# Editing an antibody Fv against an archaeal ArsR family regulator

The surface covered by the starting antibody combined an arginine-rich helical region, a short loop, a patch of strand bearing tyrosine and isoleucine side chains, and the end of the C-terminal helix. It belonged to an ArsR family transcriptional regulator from a Candidatus Bathyarchaeota archaeon. All structures here were modeled, and every effect on binding is a prediction drawn from them, not a measurement.

Target sequence: MEIEEVFSSKPRMKILRLVARLGALNVSDIARRIKLNYSTTNQHLKLLEAEGILQQRVYGRIRIYRFNDGAPKAIAVKNLIETWEQNK

Starting Fv: VH: EVQLVESGGDLVKPGGSLKLSCAASGFFFNLYAMSWVRQTPDKRLEWVATISRDGSSTYYPDTVKGRFTISRDNAKNTLYLQMSSLKSEDTAMYYCTREQPYDPEIPTFMGYWGQGTSVTVSS VL: NIMMTQSPSSLAVSAGEKVTMNCKSSQSFYYKGRKMDRLAWYQQKPGQSPKLLIYWAFLQASGVPDRFTGSGSGTDFTLTISSVQTEDLAVYYCHQTDDDGINTFGGGTKLEIK

Predicted structure:
Amino acid sequence: MEIEEVFSSKPRMKILRLVARLGALNVSDIARRIKLNYSTTNQHLKLLEAEGILQQRVYGRIRIYRFNDGAPKAIAVKNLIETWEQNK
Amino acid sequence: EVQLVESGGDLVKPGGSLKLSCAASGFFFNLYAMSWVRQTPDKRLEWVATISRDGSSTYYPDTVKGRFTISRDNAKNTLYLQMSSLKSEDTAMYYCTREQPYDPEIPTFMGYWGQGTSVTVSS
Amino acid sequence: NIMMTQSPSSLAVSAGEKVTMNCKSSQSFYYKGRKMDRLAWYQQKPGQSPKLLIYWAFLQASGVPDRFTGSGSGTDFTLTISSVQTEDLAVYYCHQTDDDGINTFGGGTKLEIK
Repeated sequence: MEIEEVFSSKPRMKILRLVARLGALNVSDIARRIKLNYSTTNQHLKLLEAEGILQQRVYGRIRIYRFNDGAPKAIAVKNLIETWEQNK
Repeated sequence: EVQLVESGGDLVKPGGSLKLSCAASGFFFNLYAMSWVRQTPDKRLEWVATISRDGSSTYYPDTVKGRFTISRDNAKNTLYLQMSSLKSEDTAMYYCTREQPYDPEIPTFMGYWGQGTSVTVSS
Repeated sequence: NIMMTQSPSSLAVSAGEKVTMNCKSSQSFYYKGRKMDRLAWYQQKPGQSPKLLIYWAFLQASGVPDRFTGSGSGTDFTLTISSVQTEDLAVYYCHQTDDDGINTFGGGTKLEIK
């Protein structure tokens, strides 16, 4: 997926900012904080996982999303967001 | 990258006063709540104080309330603990801590700790 | 008054063995917003400051090996080390916050390697 397609979505950018600042979060908590329904939130999370930016971890019934800190693309995205938020 | 460096620990007599400092670097200090935690000689950990990121709210356990004051100077990236009416039970290693993860809805955990500064209250 | 009780107070095991230690609280610290318990585990190696190991009862902090797992809910929590390494020699503390912003630590569990 092209970089402009990943970053042109306001909901996806909200998700990335949230996970970069708050760390690992479950799907329902992300949806609540960005004020979006679960289904749409989940679609964005699956896209970000498929791009290798976020990763899902499952703990029983709880699905957690966090940055994929082993992937260079994910590290670069997280650093961009953190630098932006630190200087806002 | 996150660094917290405490200073100001000393030997003081009961009833005395002491001010601890914590120099912070590697993060935007004004975006995080900060705490002091002490470790007594028997290795127990005891929370001492917390201050909100802008300094508007402070929290203390009853054991130190009225005797200790937490403060911060966000322009200098420095956290402080002013201690007065010191007692022998205040003898401990004092750690500066920063919240981790950040969460604007609730306090979280002590994700970063300094090396500590030693306070001894003895005659 | 909030009480956090850790057990055992100490234990010694051989490298490669599984270790389980417990933290029991006098009340629940569940946060409905995250659907998680406000409980953390800290590791303090000899001569070092405490280090956050597990948060939200089961999430590993950054850089923490997968052999460290947290579990439990309500008032009973467990830290498990699936295959103990020599560098795991430390005191382990549990920690919680309450609705009034009070922080409480357990008394610690000292882990020794035979």

Numbering runs sequentially along each chain and follows no antibody scheme. Each round was compared with the parent, the best design up to that point.

## Round 1: light-chain K35V + Q60Y

Light-chain K35V + Q60Y, in CDR-L1 and CDR-L2, ranked far worse than the starting design and was dropped. Light-chain K35 had only grazed target S28, and light-chain Q60 had grazed target Y59 and R66. The variant could not be placed reliably on the target, so the contacts did not explain the drop or single out either edit.

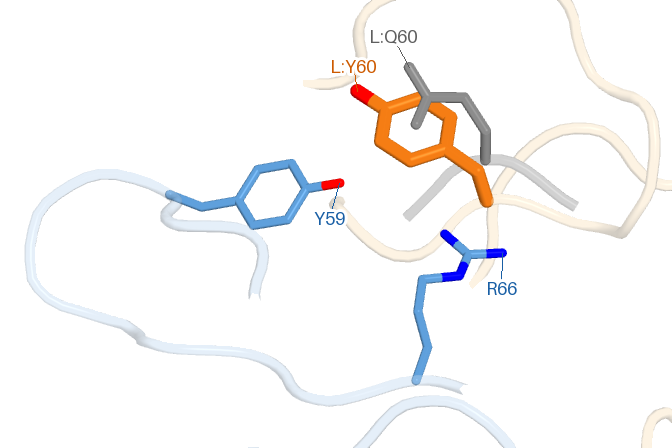
Light-chain Q60Y laid onto the parent's pose, with the old side chain in gray, the new one in orange, and target Y59 and R66 in blue. Only one of the repeated predictions is pictured each time, with dashes for its possible hydrogen bonds; a bond that most other predictions lack is treated as absent in the text.

## Round 2: heavy-chain P101T + light-chain Y31D

Heavy-chain P101T + light-chain Y31D ranked far higher and became the parent. In CDR-H3, proline had scarcely reached target L22, whereas threonine packed against it. Neighboring heavy-chain Y102 left L22 for target A20 and E82 and formed a backbone-to-backbone hydrogen bond with target R21. Light-chain L59 lost its contact with target Y59.

Removing proline's backbone constraint may have let CDR-H3 settle against the helix. Light-chain position 31, in CDR-L1, had no steady contact before or after, but an indirect contribution remained possible.

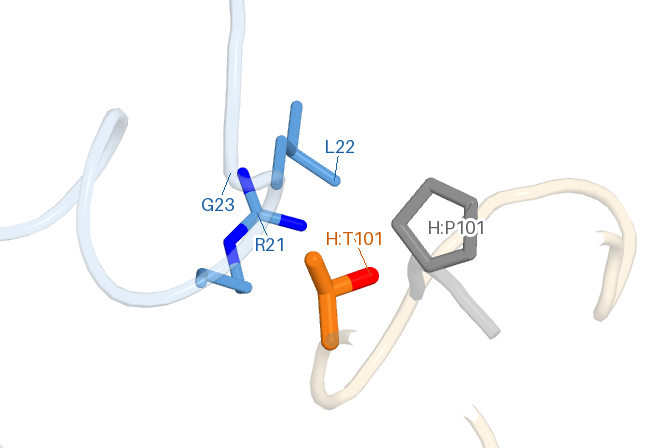
Heavy-chain P101T beside target R21, L22 and G23.

## Round 3: light-chain R34S

Light-chain R34S ranked lower and was not kept. The CDR-L1 arginine had hydrogen-bonded to the backbone of target L22 and A24 and formed a salt bridge with target D29, despite lying near the positive target R33. Serine retained only the bond from its own backbone to target N26. It was probably too short for the others, and a new hydrogen bond from heavy-chain T101 to the target R21 backbone did not compensate.

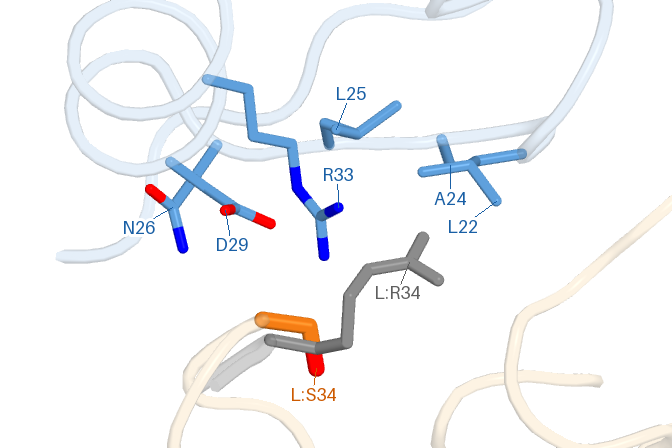
Light-chain R34S with target L22, A24, N26, D29 and R33.

## Round 4: heavy-chain L31E + light-chain K35N

With heavy-chain L31E + light-chain K35N, the design ranked far worse, and the parent stayed. The CDR-H1 leucine had rested against target E82, E85 and Q86, and the lysine had hydrogen-bonded to target S28. No dependable pose emerged for the variant. A glutamate beside two target glutamates could have been repelled, but the edits were not tested separately.

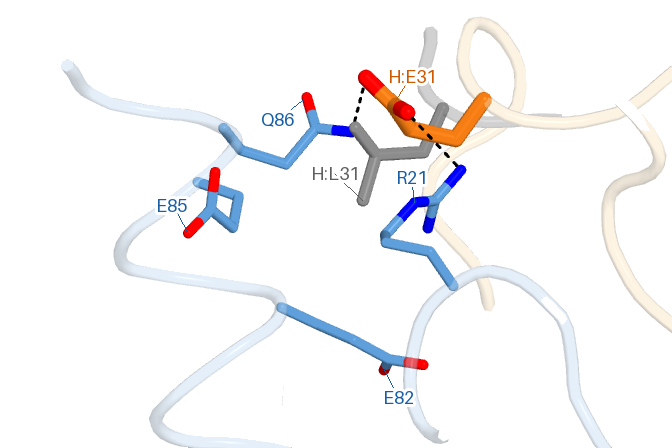
Heavy-chain L31E with target R21, E82, E85 and Q86.

## Round 5: heavy-chain Q100M

Heavy-chain Q100M ranked better and was carried forward. Neither residue at this CDR-H3 position touched the target consistently, so contacts did not explain the gain. The less polar methionine may have supported the loop from within the antibody.

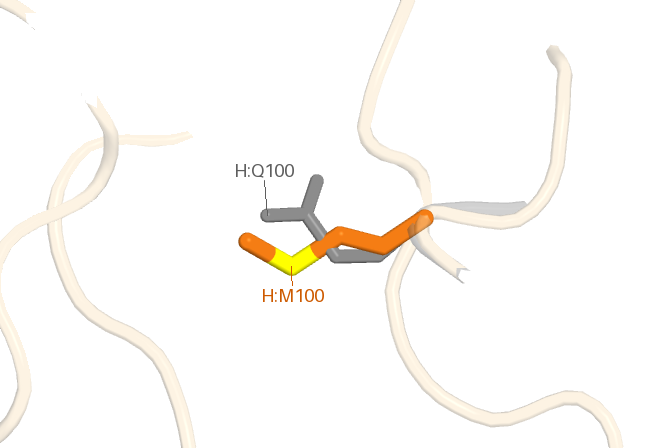
Heavy-chain Q100M, with no target residue near enough to draw.

## Round 6: heavy-chain Y102W + light-chain F58S

The pair heavy-chain Y102W + light-chain F58S ranked lower and was set aside. Tryptophan preserved tyrosine's packing with target A20, R21, E82 and E85 and its backbone bond to R21, and also reached target I81. In CDR-L2, serine still met target Y59 but lost phenylalanine's contact with target I62, while light-chain S71 came away from Y59. Reduced cover of the hydrophobic strand patch was a plausible cause, though tryptophan could also have contributed.

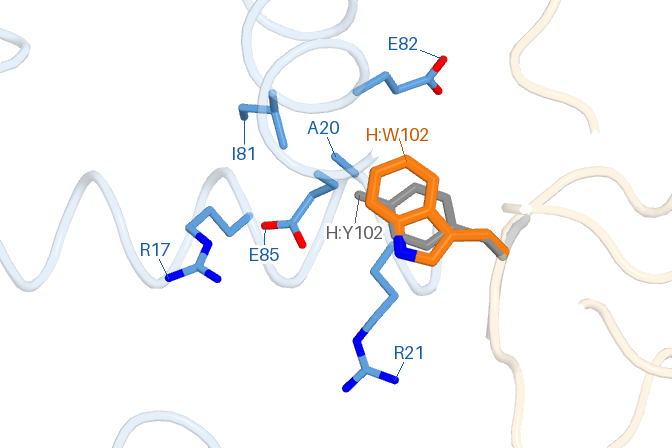
Heavy-chain Y102W among target R17, A20, R21, I81, E82 and E85.

## Round 7: light-chain R34D

Light-chain R34D ranked far lower and was discarded. In this parent's model, arginine lay against target L25 and near target R33. Aspartate kept the backbone bond to target N26 and gained a salt bridge with R33, but lost the L25 packing and sat close to target D29. Light-chain F58 and S71 also lost contact with target I62 and Y59, respectively. Repulsion from D29 and the lost packing probably outweighed the new salt bridge.

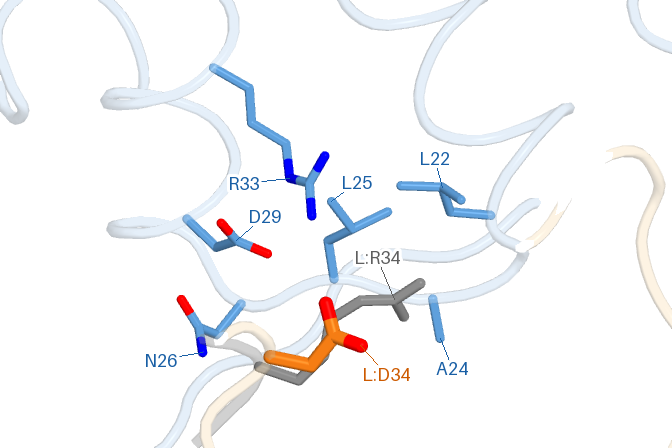
Light-chain R34D with target L25, N26, D29 and R33.

## Round 8: heavy-chain T101E

Heavy-chain T101E ranked far worse, so threonine remained. Glutamate still packed against target L22 and added target G23, so no lost contact accounted for the result. One possible cost was partly burying a charge against a leucine and a glycine, neither of which could neutralize it.

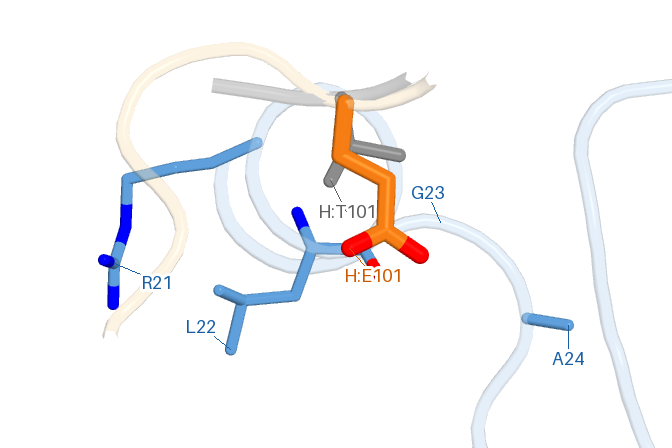
Heavy-chain T101E beside target R21, L22, G23 and A24.

## Round 9: heavy-chain T101S + light-chain D31Y

Combining heavy-chain T101S + light-chain D31Y gave a design that ranked far lower, and neither edit was kept. Serine, lacking threonine's methyl group, only brushed target L22 and R21. The restored light-chain tyrosine, like the aspartate, had no steady contact.

Heavy-chain F28 shifted from target E82 and T83 to N87, and heavy-chain L31 lost E82. Heavy-chain Y102 gained a backbone bond to target R21, and heavy-chain D103 a salt bridge with target R33. Looser packing may have mattered more than these gains, although an indirect effect of the tyrosine could not be excluded.

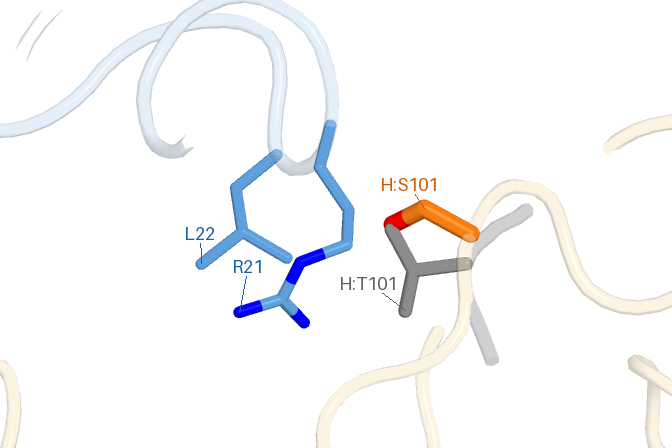
Heavy-chain T101S near target R21 and L22, with the parent laid onto the new pose.

## Round 10: heavy-chain F28H + E105D

Heavy-chain F28H + E105D ranked about the same, leaving the parent in place. In CDR-H1, histidine kept phenylalanine's packing with target E82, T83 and Q86 and added hydrogen bonds to the last two. In CDR-H3, the shorter aspartate lost glutamate's salt bridge with target R33. The changes may have canceled, or both may have mattered little.

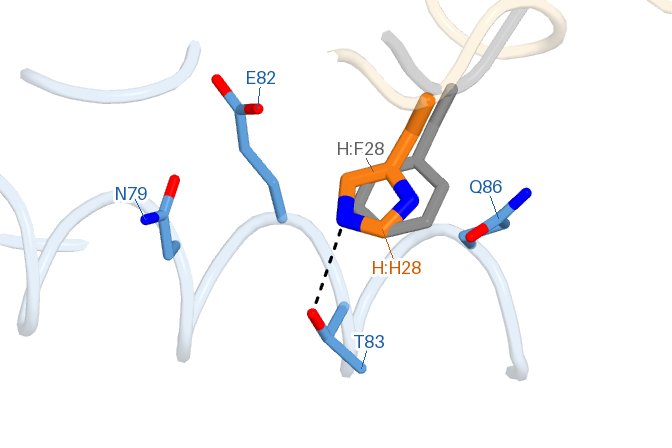
Heavy-chain F28H with target N79, E82, T83 and Q86.

## Round 11: heavy-chain L31G

Heavy-chain L31G left the ranking essentially unchanged and was not adopted. Glycine gave up leucine's contacts with target E82, E85 and Q86. Heavy-chain F28 also lost target E82 and T83, and heavy-chain Y32 its hydrogen bond to E82, while heavy-chain Y102 picked up Q86. This suggested that CDR-H1 packing on the C-terminal helix was partly dispensable.

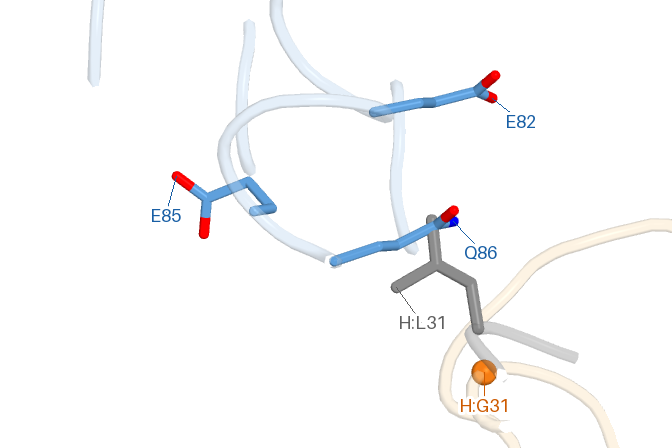
Heavy-chain L31G opposite target E82, E85 and Q86.

## Round 12: heavy-chain N30S

Heavy-chain N30S ranked roughly level with the parent, which was retained. Serine turned a glancing CDR-H1 contact with target Q86 into a hydrogen bond, but heavy-chain L31 lost Q86 and light-chain F58 lost target I62. The new bond may have been worth little more than the bonds to water it replaced.

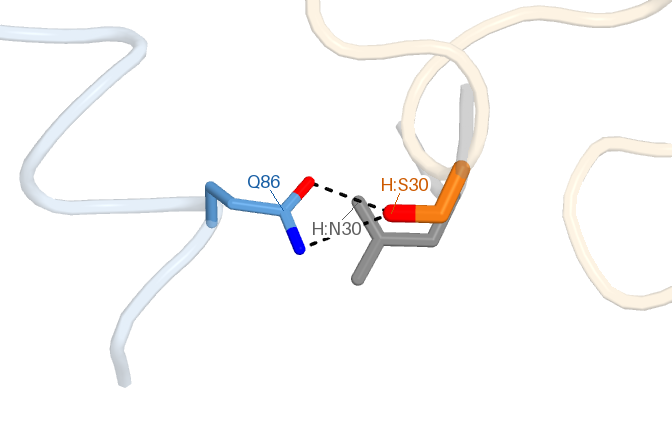
Heavy-chain N30S next to target Q86.

## Round 13: light-chain K35G

Light-chain K35G ranked higher and became the parent. Lysine had skimmed target N26, S28 and I62, and glycine skimmed only N26 and I62. Light-chain R34 also stopped packing against target L25, so the contact changes offered no clear explanation. Glycine may have allowed CDR-L1 a more favorable backbone shape. That would fit the results with valine and asparagine, although each had come with a second edit.

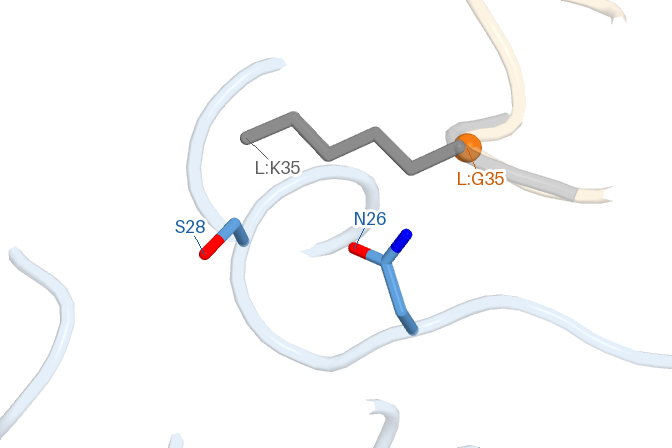
Light-chain K35G near target N26 and S28.

## Round 14: light-chain R34W

Light-chain R34W ranked far worse and was dropped. Tryptophan packed against target L22 and kept the hydrogen bonds with target A24 and N26, but lost arginine's bond to the L22 backbone and its salt bridge with target D29. Light-chain G33 lost its backbone bond to target R32, while heavy-chain T101 gained contact with target G23. Bulk apparently could not replace a positive group able to donate several hydrogen bonds.

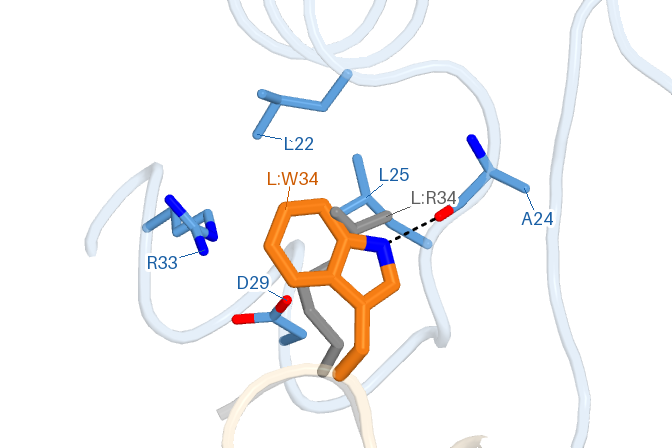
Light-chain R34W with target L22, A24, L25, D29 and R33.

## Round 15: light-chain F58W

With light-chain F58W, the design ranked much like the parent and did not replace it. The larger ring kept contact with target Y59 and I64 and extended to target R57 and V58. Light-chain R34 and L59 gained packing with target L25 and R66, respectively. The strand patch seemed to have room for a larger aromatic without rewarding it.

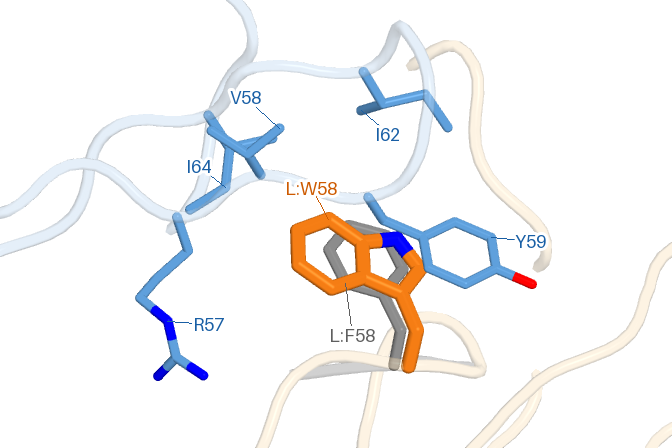
Light-chain F58W against target R57, V58, Y59, I62 and I64.

## Round 16: heavy-chain Y102R + light-chain M36V

Heavy-chain Y102R + light-chain M36V ranked far lower and was discarded. Arginine kept tyrosine's packing and backbone bond with target R21. It exchanged packing against target A20, E82 and E85 for a hydrogen bond to the A20 backbone and a salt bridge with E85. In CDR-L1, methionine had rested on target I64, whereas valine hardly reached I62 or I64.

Heavy-chain D103 lost its packing and backbone bond with target R21, and heavy-chain L31 lost target Q86, though new contacts formed with target G23, L25 and R66. Poorer packing at either edited site could have caused the drop.

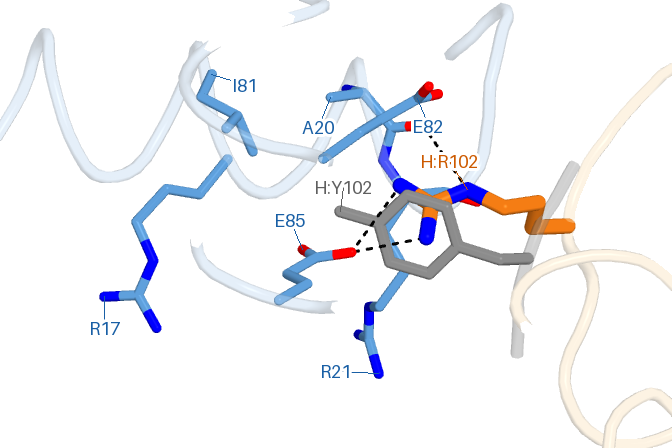
Heavy-chain Y102R among target R17, A20, R21, I81, E82 and E85.

## Round 17: light-chain G33D

Light-chain G33D made no clear difference to the ranking and was not kept. The CDR-L1 aspartate preserved glycine's backbone bond to target R32 and added salt bridges with target R32 and R33. The cost of stripping water from these charges may have offset their attraction.

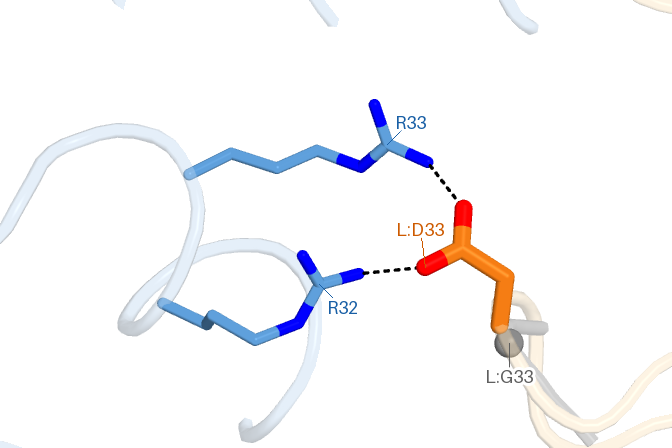
Light-chain G33D beside target R32 and R33.

## Final design: heavy-chain Q100M + P101T + light-chain Y31D + K35G

The best design overall came from round 13 and included the edits of rounds 2 and 5. It ranked far better than the start, and its interface was predicted with confidence.

Final Fv: VH: EVQLVESGGDLVKPGGSLKLSCAASGFFFNLYAMSWVRQTPDKRLEWVATISRDGSSTYYPDTVKGRFTISRDNAKNTLYLQMSSLKSEDTAMYYCTREMTYDPEIPTFMGYWGQGTSVTVSS VL: NIMMTQSPSSLAVSAGEKVTMNCKSSQSFYDKGRGMDRLAWYQQKPGQSPKLLIYWAFLQASGVPDRFTGSGSGTDFTLTISSVQTEDLAVYYCHQTDDDGINTFGGGTKLEIK

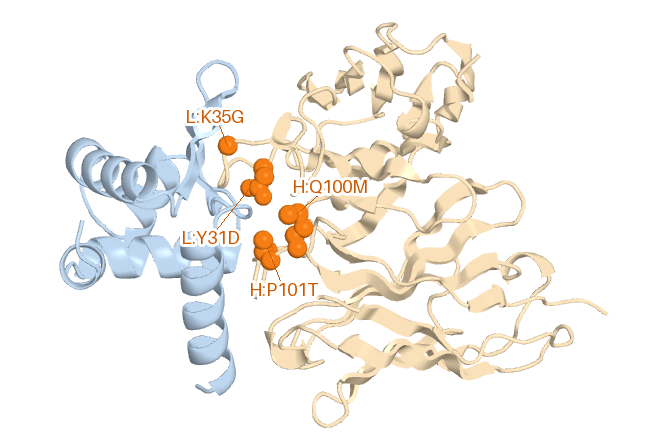
The final complex, with the target in pale blue, the binder in pale orange and the side chains that differ from the start as orange spheres.

## What the predictions favored

The clearest preference was for arginine at light-chain 34, long and positive enough to reach target D29 and the backbone of target L22 and A24. Small, acidic and aromatic replacements all ranked lower. Against target L22, the favored designs carried a compact, neutral threonine at heavy-chain 101. Glutamate there ranked far worse, while proline and serine were compared only alongside changes at light-chain 31.

The predictions also favored keeping tyrosine at heavy-chain 102, between target R21 and the C-terminal helix, and covering target Y59 and I64 with an aromatic at light-chain 58 and methionine at light-chain 36. The evidence against replacing these came from paired edits. Methionine at heavy-chain 100 and glycine at light-chain 35 each improved predicted binding with little or no direct contact, possibly through loop shape.

Extra hydrogen bonds to target Q86, extra salt bridges to target R32 and R33, and a larger ring on the strand patch brought no clear predicted gain. The rankings argued against giving up light-chain R34, placing acidic side chains against target L22 or D29 and, less certainly, shrinking the hydrophobic side chains over the strands.